# Fitting a minibinder to a greasy patch among acidic residues

How do you cover a protein surface where oily side chains sit right beside negative charges? Burying hydrocarbon usually helps two proteins associate, but burying a carboxylate is costly unless something replaces the water around it. That is the problem posed by a largely helical site on our target, an MmcQ/YjbR family DNA-binding protein from Bacteroidota.

The target sequence: MVSIDTFRKLAMSFPNVTEEPHFEKTSFRINKKIFATFDEKNNTAILKLNEIDQSVFCASSEMIFYPIPNKWGKQGWTIIELSKVRTEMFEDALMLSYQNVVARKK

The starting minibinder, 77 residues long: MKVVQEVKIKGKNYVVIAEQIDDKRAKVTVYEKTNGKLKKLKSKILHLNLKKVIGRKGFTESDEKRVFRILASLVMQ

Backbone model:
Amino acid sequence: MVSIDTFRKLAMSFPNVTEEPHFEKTSFRINKKIFATFDEKNNTAILKLNEIDQSVFCASSEMIFYPIPNKWGKQGWTIIELSKVRTEMFEDALMLSYQNVVARKK
Amino acid sequence: MKVVQEVKIKGKNYVVIAEQIDDKRAKVTVYEKTNGKLKKLKSKILHLNLKKVIGRKGFTESDEKRVFRILASLVMQ
Repeated sequence: MVSIDTFRKLAMSFPNVTEEPHFEKTSFRINKKIFATFDEKNNTAILKLNEIDQSVFCASSEMIFYPIPNKWGKQGWTIIELSKVRTEMFEDALMLSYQNVVARKK
Repeated sequence: MKVVQEVKIKGKNYVVIAEQIDDKRAKVTVYEKTNGKLKKLKSKILHLNLKKVIGRKGFTESDEKRVFRILASLVMQ
């Protein structure tokens, strides 16, 4: 389980991150690009993972990590159930999302 | 296809064995390694194709370690 307070602390621990509104949700950005959002109402996060990392995190049948079910999911946008995910696993995924967005992968 | 990798998570060493069952599923087994001894912790069937992950051009030893740390965490979760 990951609380909103824990999520915020982890996201803001990376260099040069800003917290900004994104529609009804909160976003965390680096160089104006979103690498994480949270939805307080649904208790979910969204991260942008590269193809390999998305496929691996989503490999479990427990539906803790899963792609958004549209074209955005195919581009790496991945939903995380904050009530189910262990903090350590979420922290790893969050770091990988930050690195993915910073690196501007091919 | 069967791949064995040793990974470190929070200071502890693990041996992770991933074995492809069919085109869509792999059995992943995690052992804790302490003083050269292996203790089986847990096994799960995960939905992935190891060839598509590991066979990708430019896939490094570091990439494999990262992937297998994630696999271990999914199994132990």

The site mixes the target's nonpolar Ile52, Val56, Phe57, Ala59, Met89 and Leu96 with its acidic Glu51, Asp53, Glu62, Glu88, Glu91 and Asp92. Each mutant carries one edit to the binder and is compared with the running best, the design it is made from. All structures and binding outcomes here come from computation, and none has been measured.

## 1. Val53 to Leu

Changing Val53 to Leu in the binder's first helix is computed to be strongly favorable. Both side chains rest against the target's Val56, but leucine reaches one carbon farther and may fill the space more snugly. Elsewhere, the binder's Arg56 and Arg66 settle against the target's Glu51 and Asp53, respectively, and its Lys10 switches salt-bridge partners from target Glu88 to Glu91. This mutant becomes the running best, and Leu53 is carried forward.

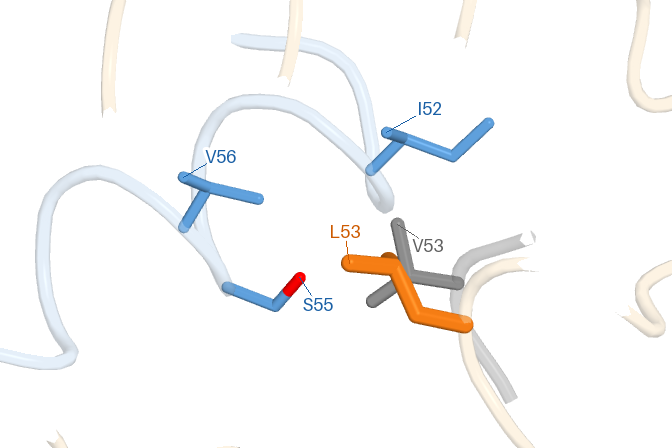
Val53 to Leu, with the old side chain in gray, the new one in orange, and the target's Ile52, Ser55 and Val56 in blue. These views use one predicted model apiece and draw its polar contacts as dashes; the discussion ignores those that don't recur across predictions.

## 2. Leu71 to Lys

Leu71 to Lys, in the second helix, is computed to be strongly unfavorable. Leucine lies against the target's Val56, whereas the lysine mutant cannot be placed on the target with confidence. A likely reason is that a charged amine is expensive to bury beside a nonpolar side chain. Leu71 stays.

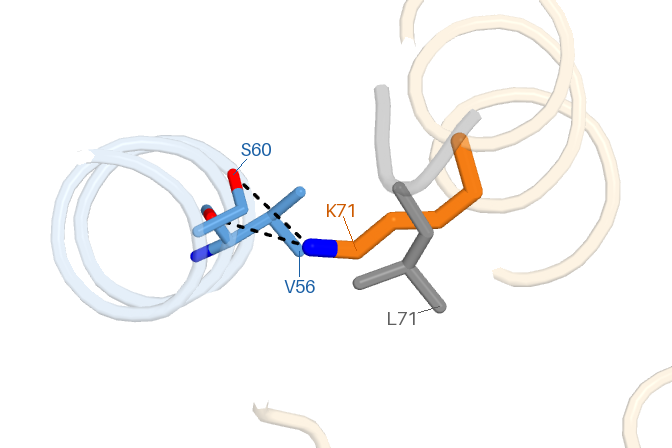
Leu71 to Lys, shown with the target's Val56 and Ser60.

## 3. Leu48 to Met

The loop edit Leu48 to Met is computed to be roughly neutral. Leucine sits against the target's Ala59, which methionine only grazes. Loosening this contact seems to cost little, at least with another nonpolar residue of similar size. The running best keeps Leu48.

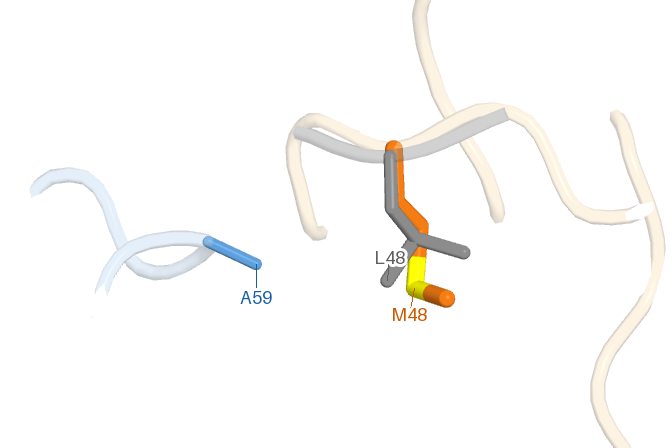
Leu48 to Met beside the target's Ala59.

## 4. Ile70 to Val

Trimming Ile70 to Val in the second helix is computed to be highly unfavorable. Isoleucine spans the target's Val56, Phe57 and Leu96, and valine, one carbon smaller, no longer reaches Leu96. The binder's Gln77 also leaves the target's Met89 and the backbone of Lys84, forming a hydrogen bond to target Glu62 instead. The shorter side chain probably leaves a gap in the nonpolar packing, and the edit is dropped.

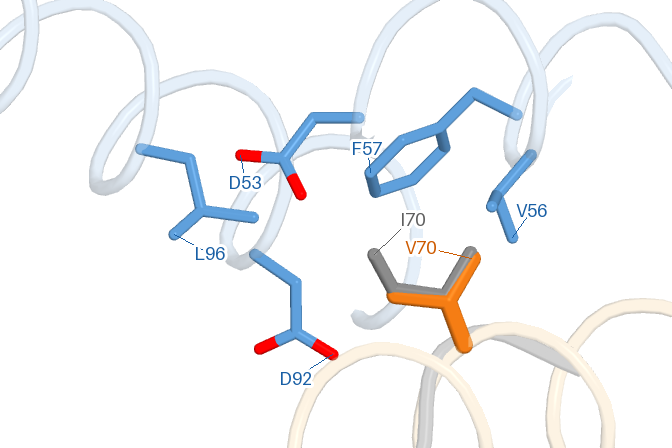
Ile70 to Val among the target's Asp53, Val56, Phe57, Asp92 and Leu96.

## 5. Val67 to Phe

Enlarging Val67 to Phe, on the same helix, is computed to be unfavorable by a wide margin. Valine touches the target's Val56, and the ring extends that contact to Ile52 and Asp53. Meanwhile, the binder's Arg56, Phe59 and Arg66 lose their packing against target Glu51, Ile52 and Asp53, respectively. The ring appears to gain its contacts by crowding out its neighbors, so Val67 remains.

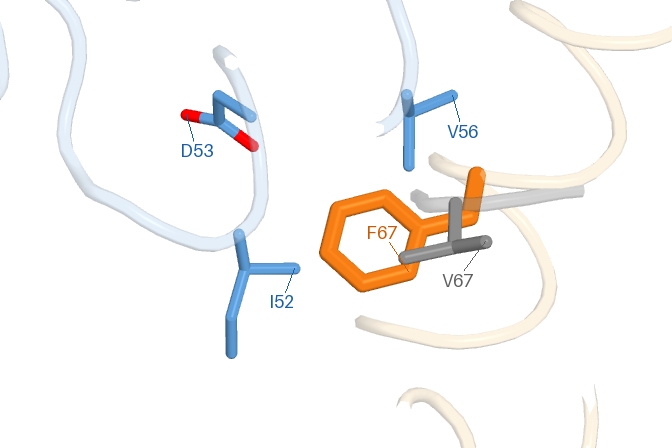
Val67 to Phe with the target's Ile52, Asp53 and Val56.

## 6. Ile70 to Thr

Ile70 to Thr is computed to be unfavorable. Like valine, threonine keeps the target's Val56 and Phe57 but loses Leu96, again suggesting that reach matters here. Among other changes, the salt bridge from the binder's Arg69 to the target's Asp92 disappears, while binder Leu53 picks up target Ile52. The contacts do not clearly explain why polar threonine suffers less than valine. Ile70 is retained.

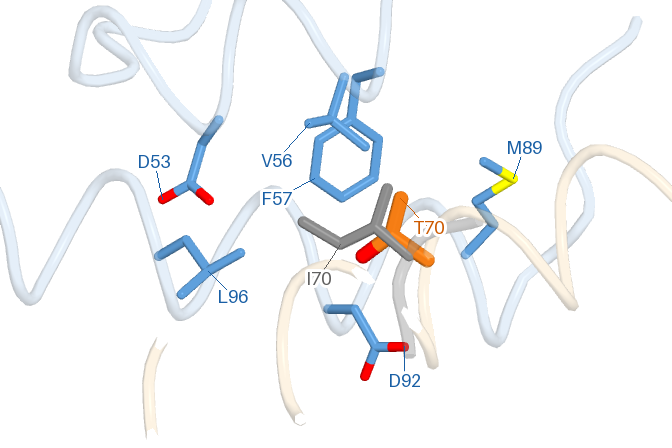
Ile70 to Thr, with target residues including Val56, Phe57, Asp92 and Leu96.

## 7. Phe59 to His

In a binder loop, Phe59 to His is computed to be strongly unfavorable. Phenylalanine covers the target's Ile52, while the smaller, more polar histidine finds no lasting contact with the target. The binder's Leu53 now touches Ile52, but its Arg56 and Arg66 lose packing against their acidic partners. A nonpolar ring seems better suited to this spot, and Phe59 stays.

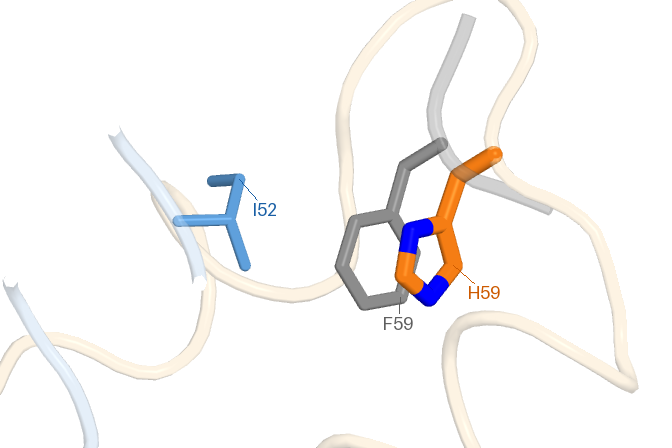
Phe59 to His near the target's Ile52.

## 8. Arg66 to Thr

Switching Arg66 to Thr in the second helix is computed to be very unfavorable. Arginine suits the mixed chemistry here, lying along the target's Asp53 and Leu96 while forming a salt bridge with Asp53. The mutant has no reliably predicted binding arrangement, so its contacts cannot be read. Presumably threonine, short and uncharged, can do neither job. The edit is set aside.

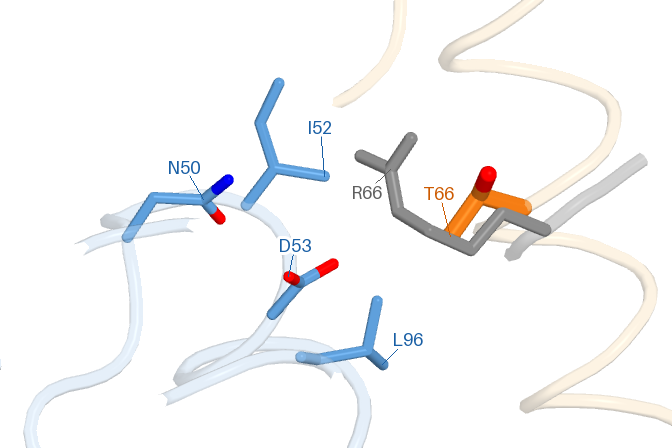
Arg66 to Thr with the target's Asn50, Ile52, Asp53 and Leu96.

## 9. Leu74 to Lys

Farther along that helix, Leu74 to Lys is computed to be strongly unfavorable. Leucine nestles against the target's Val56, Phe57 and Met89. Lysine keeps Met89 but turns toward the target's loop, hydrogen bonding to Ser61 and the backbone of Ser60.

The whole binder shifts, and although some new contacts form, its Lys44 loses a salt bridge to target Glu62 and its Leu46 leaves target Ala59. The new hydrogen bonds apparently cannot repay the lost packing. Leu74 is kept.

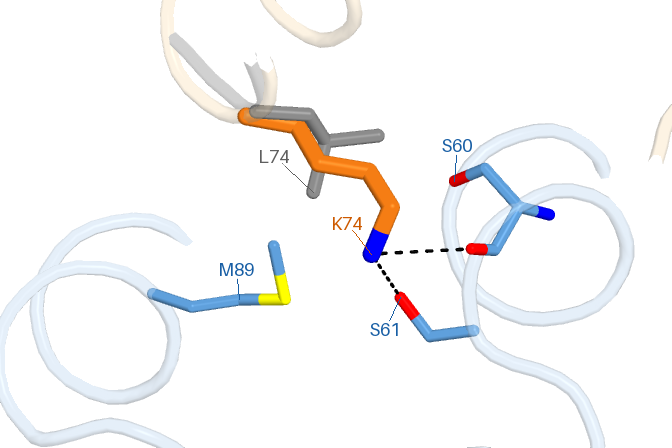
Leu74 to Lys with the target's Ser60, Ser61 and Met89, the old binder overlaid on the new pose.

## 10. Ile70 to Phe

Ile70 to Phe is computed to be highly unfavorable. Isoleucine fits against the target's Val56, Phe57 and Leu96, but with phenylalanine the binder's placement becomes uncertain. The rigid ring may simply be too bulky. Together with the valine and threonine mutants, this suggests a space closely matched to isoleucine, which stays.

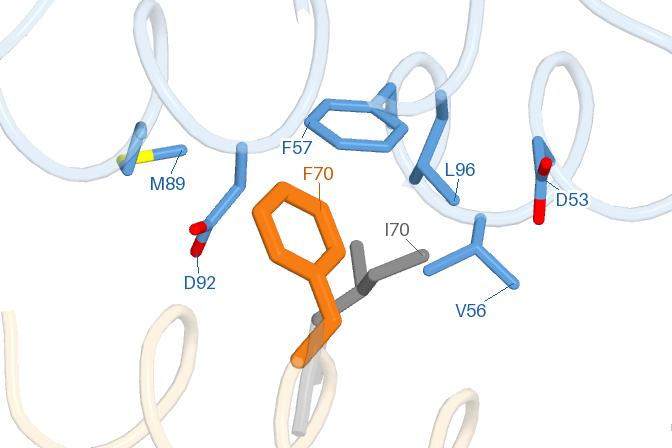
Ile70 to Phe, with target residues including Val56, Phe57, Met89 and Leu96.

## 11. His47 to Met

On the binder's fourth strand, His47 to Met is computed to make little difference. Either residue forms a hydrogen bond from its own backbone to the backbone of the target's Ala59. That bond uses no side-chain atoms, which probably explains the tolerance. The running best is unchanged.

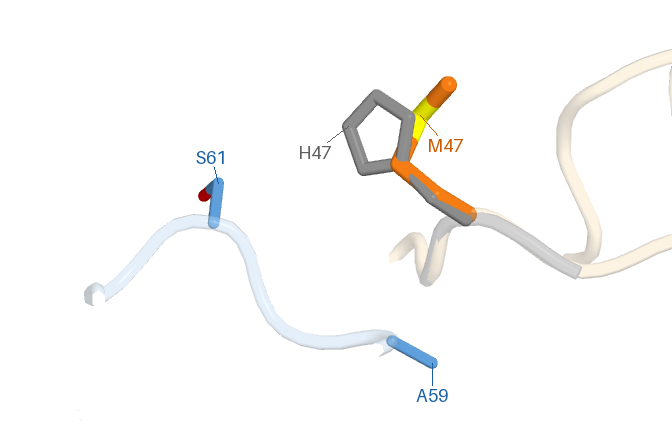
His47 to Met beside the target's Ala59 and Ser61.

## 12. Arg66 to Tyr

Changing Arg66 to Tyr is computed to be strongly unfavorable. Tyrosine still reaches the target's Leu96, but offers Asp53 a neutral hydrogen bond in place of a salt bridge. Farther away, the binder's Gln77 loses its hydrogen bond to the backbone of target Lys84. Since threonine and tyrosine both fare badly, positive charge on a long, flexible chain looks important here. Arg66 remains.

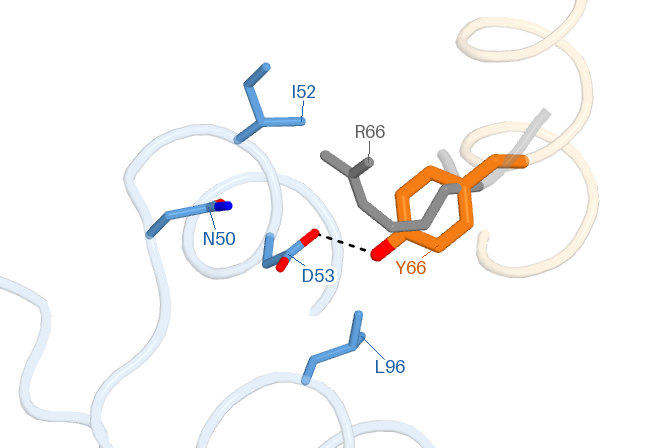
Arg66 to Tyr among the target's Asn50, Ile52, Asp53 and Leu96.

## 13. Arg56 to Met

Arg56 to Met, in a binder loop, is computed to be about neutral. Methionine preserves arginine's packing against the target's Glu51 and Ile52 but gives up the salt bridge to Glu51. The binder's Leu53 and Asp63 also gain contact with target Ile52. Either this salt bridge is worth little or the added packing offsets its loss. The edit is not carried forward.

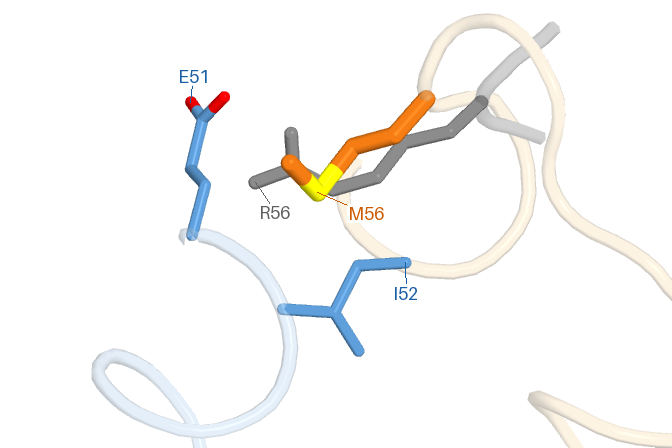
Arg56 to Met with the target's Glu51 and Ile52.

## 14. Ser73 to Tyr

In the second helix, Ser73 to Tyr is computed to be favorable. Serine touches only the target's Met89, whereas tyrosine lies across Glu88, Met89 and Asp92. The gain plausibly comes from covering more of this target helix, with a ring that suits methionine and a hydroxyl that tolerates acidic neighbors. Tyr73 joins Leu53 in the new running best.

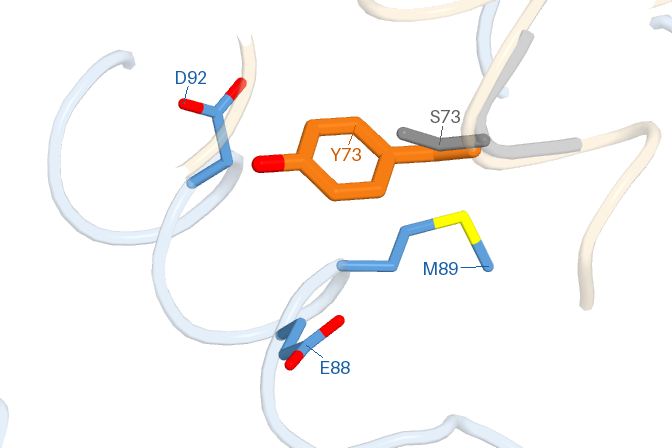
Ser73 to Tyr with the target's Glu88, Met89 and Asp92.

## 15. His47 to Leu

His47 to Leu is computed to be essentially neutral. The main-chain hydrogen bond to the target's Ala59 persists, just as it does with methionine, supporting the idea that this position contributes mostly through its backbone. The running best keeps histidine.

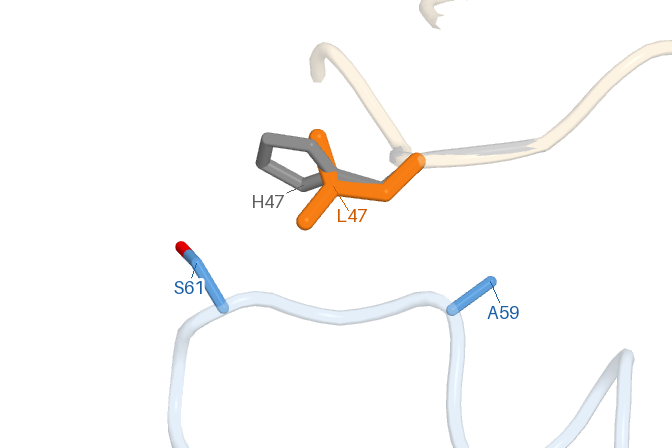
His47 to Leu near the target's Ala59 and Ser61.

## 16. Leu46 to Trp

Next door on the strand, Leu46 to Trp is computed to be very unfavorable. Both side chains contact the target's Ala59 and Ser60, so the contacts do not explain the result. The much larger indole may be awkward to accommodate, but that is a guess. Leu46 stays.

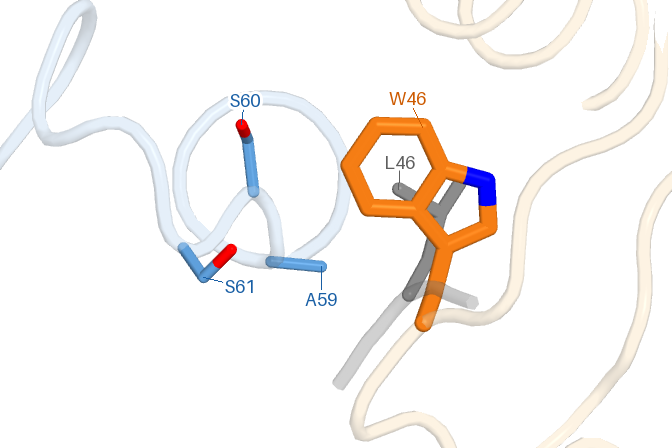
Leu46 to Trp with the target's Ala59, Ser60 and Ser61.

## The resulting design

The best design overall is mutant 14, which carries Val53 to Leu and Ser73 to Tyr. It is computed to be far more favorable than the start, and its interface is predicted with confidence.

Its sequence: MKVVQEVKIKGKNYVVIAEQIDDKRAKVTVYEKTNGKLKKLKSKILHLNLKKLIGRKGFTESDEKRVFRILAYLVMQ

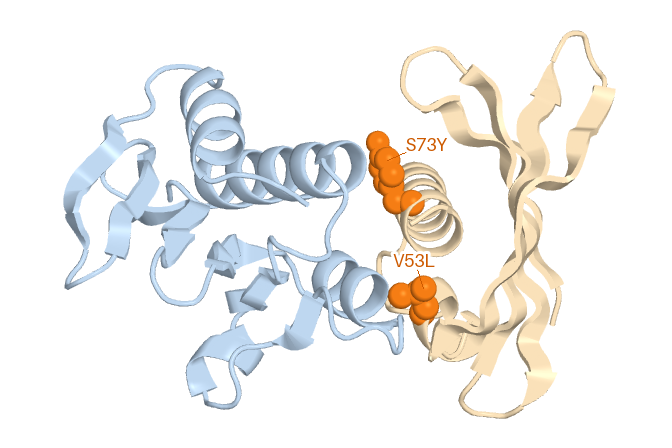
The whole final complex, with the target in pale blue, the binder in pale orange, and the binder's Leu53 and Tyr73 as orange spheres.

## What this target wants from a binder

The predictions favor a closely fitted nonpolar core. The binder's Leu53, Val67, Ile70 and Leu71 surround the target's Val56, with Ile70 also reaching target Phe57 and Leu96. Binder Leu74 covers target Phe57 and Met89, and binder Phe59 covers target Ile52. Size has to be judged position by position: leucine is preferred to valine at binder position 53, and tyrosine to serine at 73, where the ring spreads over the target's Glu88, Met89 and Asp92.

Around that core, the predictions favor arginine at binder position 66, paired with the target's Asp53, while position 56 does about as well with uncharged methionine. Position 47 appears to need mainly its backbone bond to target Ala59, and position 48 accepts leucine or methionine. The binder's Lys10, Lys44 and Arg69 add modelled salt bridges, and its Gln77 adds hydrogen bonds to the target's backbone, though no edit tests them directly.

The changes to avoid, by these predictions, are lysine at binder positions 71 or 74, histidine at 59, loss of the arginine at 66, a shorter side chain at 70, and bulky rings at 46, 67 or 70.